Biochemist: A phenylalanine beside an aspartate on a helix marks this site on our target, a rhodanese domain-containing protein from Pseudomonadota.

The target sequence is: MNASDRIPYQCISPVQAVELLRQEVSLTIFDVRDLVSYRQGHIEGAAQLSEERVLAWIKRLPKEQPLLIYCYHGNASQTYAQMFSDFRFQRVFSVDGGYEKLVAALA

The starting minibinder is: DAGFSKAFKLELVKLFKKNGISQDYALQILERFAYGRIKTMVLNGETDMTEEQIKARAKAIKEEAKAEVEAAQ

Structural biologist: Every structure and binding effect here is a computed, presumably reasonable guess rather than a measurement.

Biochemist: What does Y25->K/F33->V do to the binder?

Structural biologist: Y25 hydrogen-bonds to target D86, and F33 rests against target E51, T79, Y80 and M83. The variant is predicted to bind worse than the start. Its placement is uncertain, and losing either ring could be responsible.

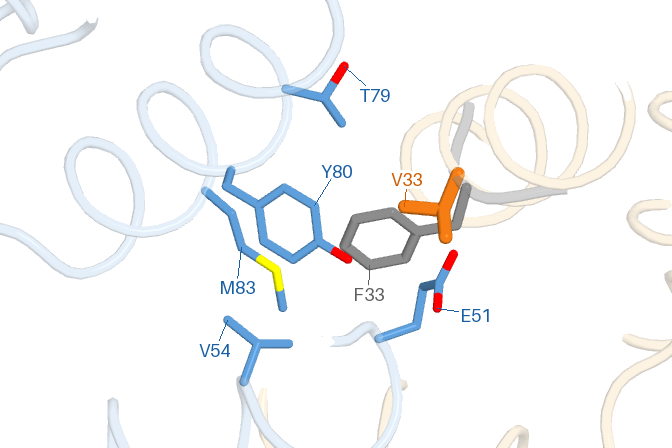
F33->V overlaid on the earlier pose near target E51, V54, T79, Y80 and M83, with the old side chain gray, the new orange and target residues blue. Only one of the repeated predictions is pictured each time, with dashes for its possible hydrogen bonds; some don't hold up in repeat predictions, and the text doesn't count them.

Biochemist: And L12->K/F16->L, again from the start?

Structural biologist: L12 touches target L55, while F16 meets target M83 and F87. The pair is predicted to be severely damaging. No reliable pose emerges, but a charge facing this hydrophobic patch is a plausible cause.

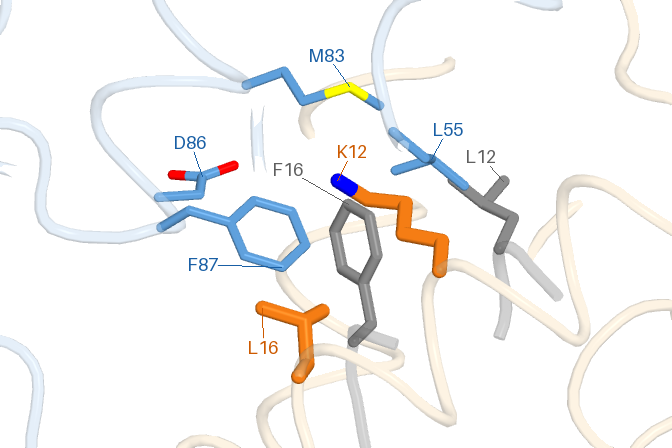
L12->K/F16->L near target L55, M83, D86 and F87.

Biochemist: What about F4->L/K18->E?

Structural biologist: F4, in a loop, lies against target E51; K18 has no stable partner. This is predicted to bind much better and becomes the running best. L4 only grazes target E51, as E18 does target K59. The binder shifts, gaining a backbone hydrogen bond from its S5 to target E51 and contact between its L12 and target M83, though its E11 loses a salt bridge to target K59. The gain may come from this reseating.

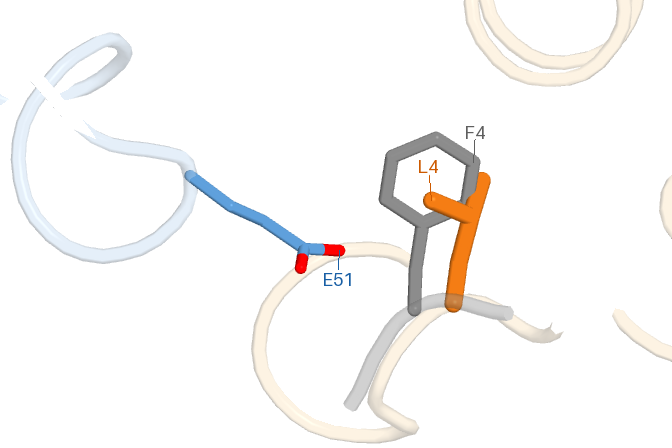
F4->L beside target E51, with the old binder overlaid on the new pose.

Biochemist: From there, how does F8->I/E18->I fare?

Structural biologist: F8, on the first helix, contacts target E51, L55 and M83; E18 skims target K59. Predicted binding is about the same, so neither substitution is kept. I8 still reaches target L55 and M83, which may be the contacts that matter.

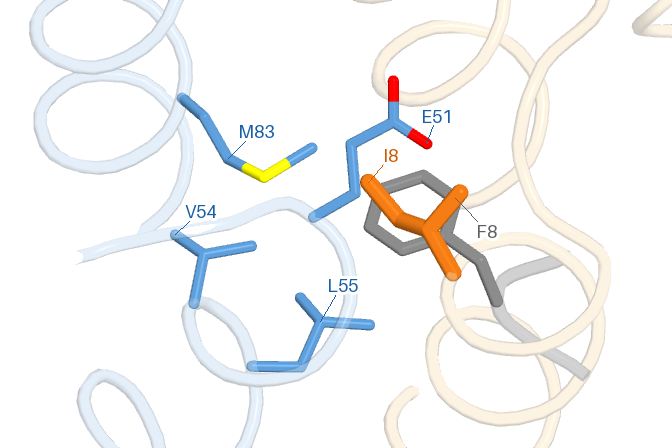
F8->I near target E51, V54, L55 and M83.

Biochemist: And Y25->E/L43->F, on the second helix?

Structural biologist: Y25 now touches target N2, and L43 target N75. The pair is predicted to improve binding and is carried forward. E25 brushes target R88, F43 spans target H73 and N75, and binder E11 regains its salt bridge, while S5 loses its hydrogen bond. Broader packing or an acid near arginine could help, but their shares are unclear.

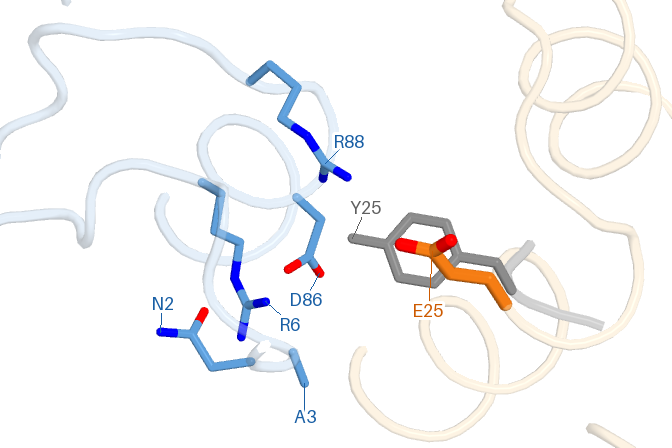
Y25->E near target N2, A3, R6, D86 and R88.

Biochemist: What happens with F16->W/I29->M?

Structural biologist: Both original residues touch target D86, and F16 also meets target F87. The substitutions are predicted to be tolerated, without displacing the running best. Both replacements keep the same partners, so the extra bulk apparently adds little.

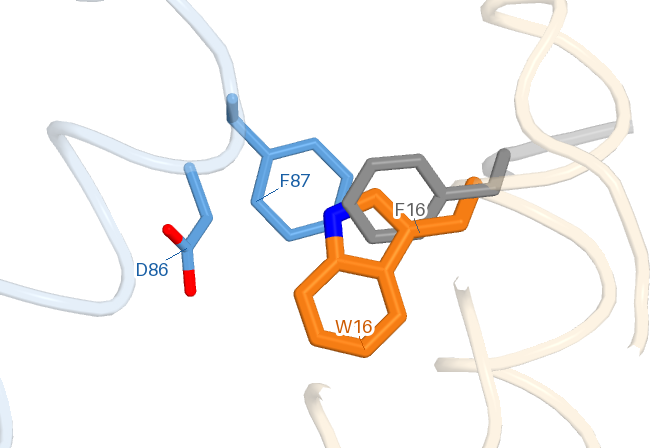
F16->W beside target D86 and F87.

Biochemist: And E25->I/I29->L?

Structural biologist: E25 hardly reaches target R88, while I29 leans on target D86. Predicted binding is essentially unchanged, and the running best stands. I25 contacts target M1, N2, A3, R6 and D86, and L29 meets target Q82 and M83. Binder R32 loses its salt bridge to target D86, perhaps cancelling the added packing.

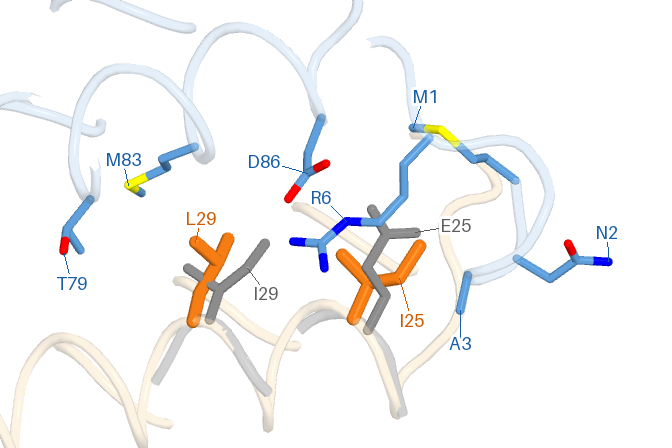
E25->I/I29->L near target M1, N2, A3, R6, M83 and D86, with the old binder overlaid on the new pose.

Biochemist: What of F16->W/R37->N?

Structural biologist: F16 sits against target D86 and F87, and R37 forms a salt bridge with target E51. This trial is predicted to be neutral and is set aside. W16 has no lasting contact and N37 just grazes target T79, suggesting that neither original interaction is essential.

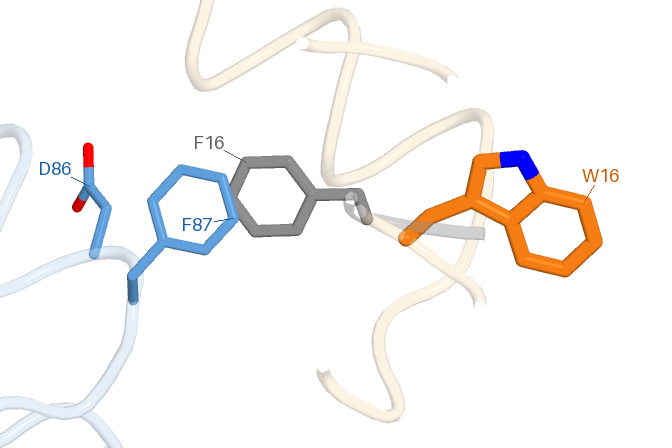
F16->W with target D86 and F87.

Biochemist: And R37->L alone?

Structural biologist: It removes that same bridge to target E51 and is predicted to be tolerated, though it is not kept. L37 settles against target T79 and Y80, so nonpolar packing may replace the charge pair.

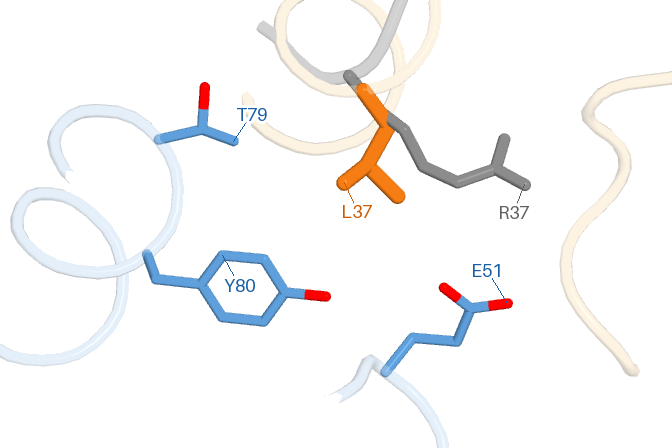
R37->L near target E51, T79 and Y80.

Biochemist: How about L15->A/F43->E?

Structural biologist: L15 contacts target L55, I58, K59 and F87; F43 covers target H73 and N75. Modelled binding stays level, leaving the running best in place. A15 retains only target F87, and E43 hydrogen-bonds to target N75. Binder L12 and N19 pick up target F87, and binder E25 pairs with target R6, possibly compensating.

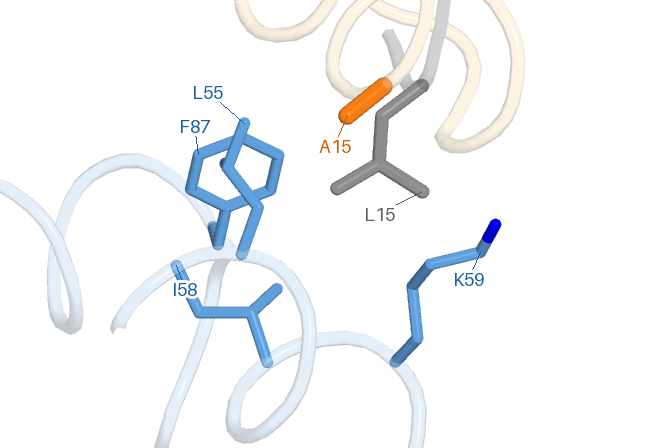
L15->A near target L55, I58, K59 and F87.

Biochemist: What does E11->W/L15->Y do?

Structural biologist: E11 touches target L55 and pairs with target K59, both also partners of L15. The variant is predicted to bind about equally and is not adopted. W11 stays on target L55, while Y15 finds no steady partner. Binder E18 takes over the bridge to target K59, which may offset the losses.

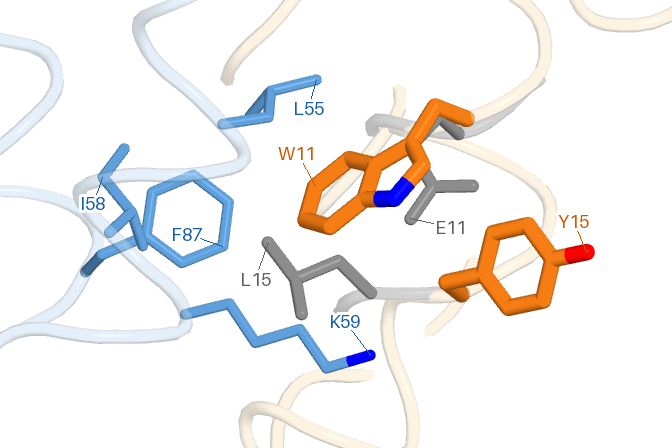
E11->W/L15->Y near target L55, I58, K59 and F87.

Biochemist: And E25->Y/R32->T?

Structural biologist: E25 brushes target R88. R32 contacts target Q82 and bridges to target D86, despite the like charge of target R6 nearby. The pair is predicted to impair binding greatly. Y25 touches target A3 and hydrogen-bonds to target R6, but T32 makes no stable contact. Since earlier designs carry Y25, losing the arginine seems the likelier cause, although it is not isolated.

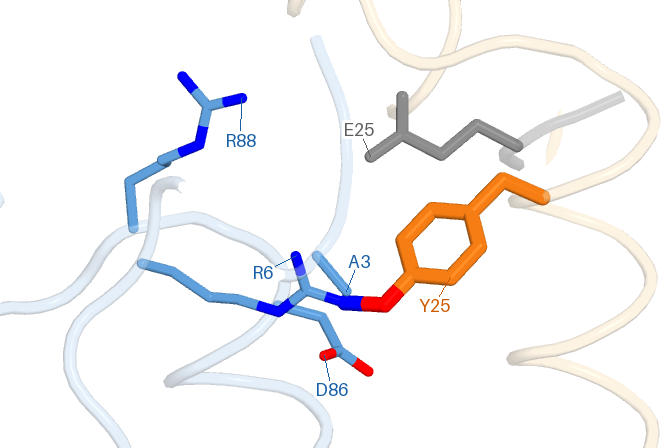
E25->Y near target A3, R6, D86 and R88.

Biochemist: What about A2->F?

Structural biologist: A2 lies in the binder's opening loop, with no regular target contact. The substitution is predicted to impair binding. F2 finds no partner either, and binder R37 loses its bridge to target E51. Other trials tolerate that loss, so the contacts do not explain this result.

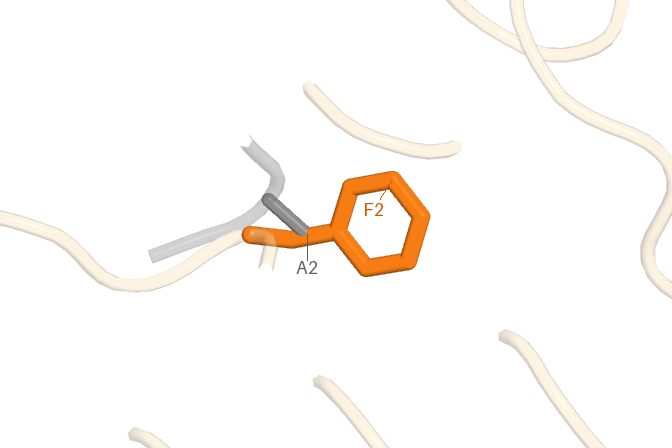
A2->F, with no target residue close enough to draw.

Biochemist: And L4->F, restoring the starting residue?

Structural biologist: L4 makes only glancing contact with target E51. The reversal is predicted to bind worse. F4 presses against that glutamate, while the salt bridge from binder E11 to target K59 and a backbone hydrogen bond from binder G36 to target T79 disappear. The ring may seat the binder less favorably.

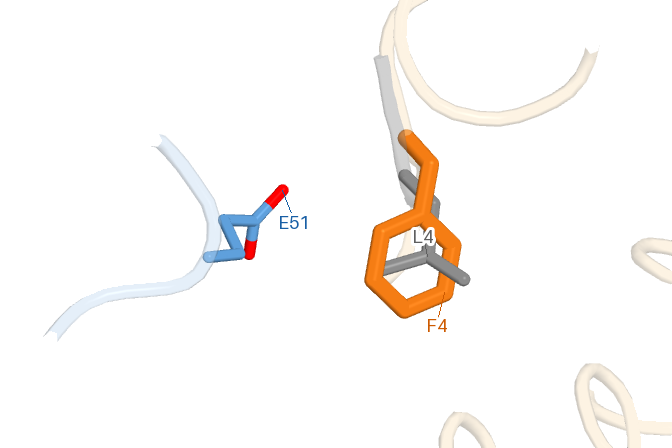
L4->F beside target E51.

Biochemist: How does F16->A fare?

Structural biologist: F16 rests on target D86 and F87. Alanine is predicted to be strongly advantageous, giving a new running best. A16 still touches target F87, now joined by binder L12 and I21. Binder N19 hydrogen-bonds to target K63, though E11 loses its salt bridge. A small side chain probably lets its neighbors close around the target's ring.

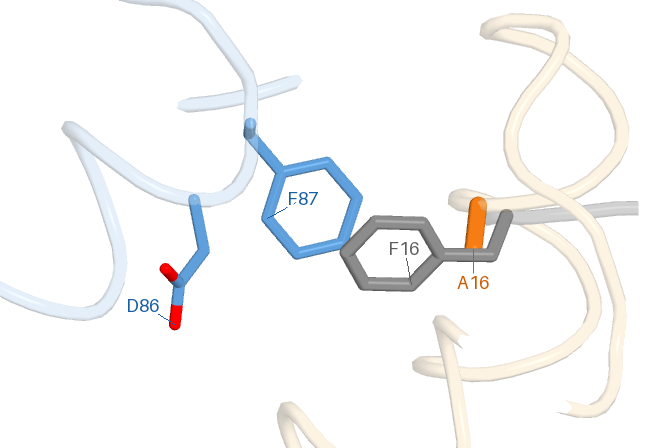
F16->A beside target D86 and F87.

Biochemist: On that background, what about R32->N/F33->S?

Structural biologist: R32 engages target Q82 and D86, and F33 covers target E51, T79, Y80 and M83. This is predicted to be damaging. N32 has no consistent contact, and S33 scarcely reaches target T79 and M83. The lost salt bridge, the lost aromatic packing or both could account for it.

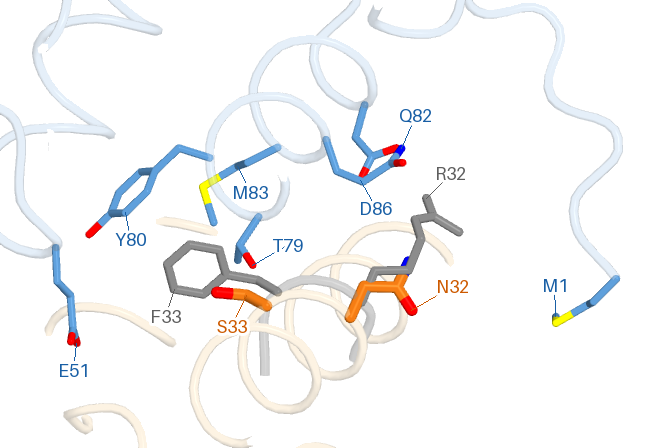
R32->N/F33->S near target E51, T79, Y80, Q82, M83 and D86.

Biochemist: And A16->Y/I21->W?

Structural biologist: A16 and the loop residue I21 both touch target F87. The variant is predicted to bind far worse. Y16 contacts target F87 and hydrogen-bonds to target D86, while W21 meets target M1 and D86. Binder N19 loses target K63, and binder I29 loses target F87. Together, the large rings may spoil the close fit.

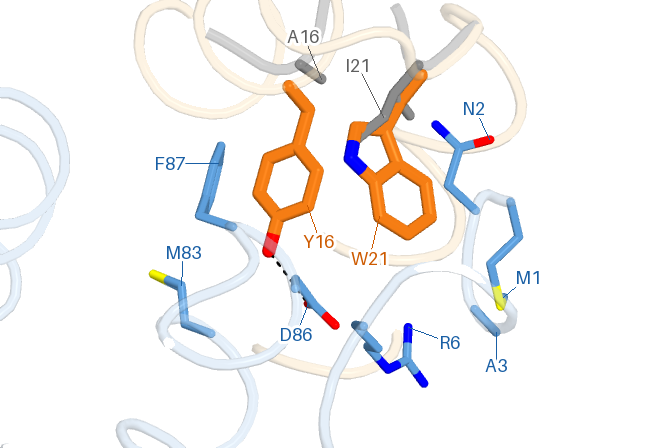
A16->Y/I21->W near target M1, M83, D86 and F87, with the old binder overlaid on the new pose.

Biochemist: Which design comes out best overall?

Structural biologist: The one carrying F4->L/F16->A/K18->E/Y25->E/L43->F, which has a confidently modelled interface and is predicted to bind much better than the start.

Its sequence is: DAGLSKAFKLELVKLAKENGISQDEALQILERFAYGRIKTMVFNGETDMTEEQIKARAKAIKEEAKAEVEAAQ

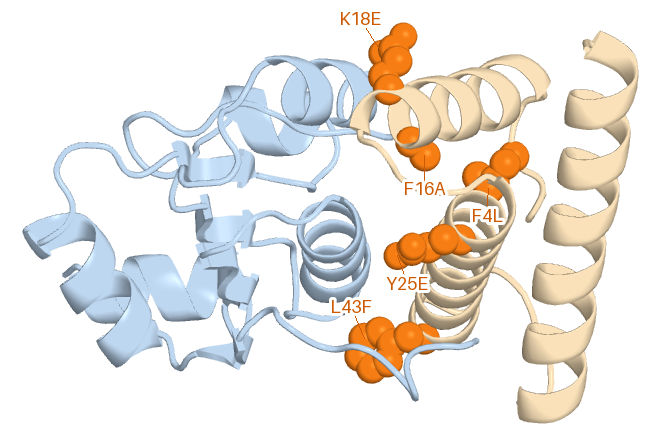
The final complex, with the target pale blue, the binder pale orange and side chains that differ from the start as orange spheres.

Biochemist: So what does this target want from a binder?

Structural biologist: The predictions favor a hydrophobic face, binder F8, L12 and L15, over target L55 and its neighbors, with a small residue at binder position 16 so that L12, I21 and I29 can gather around target F87. On the second helix, they favor R32 paired with target D86 and an aromatic F33 against target T79, Y80 and M83, though neither is tested alone. Binder positions 11, 15, 37 and 43 accept quite different side chains.

They disfavor phenylalanine at binder positions 2 and 4. Judging only from paired substitutions, they also argue against lysine at 12, large rings at 16 and 21 together, and short side chains at 32 and 33.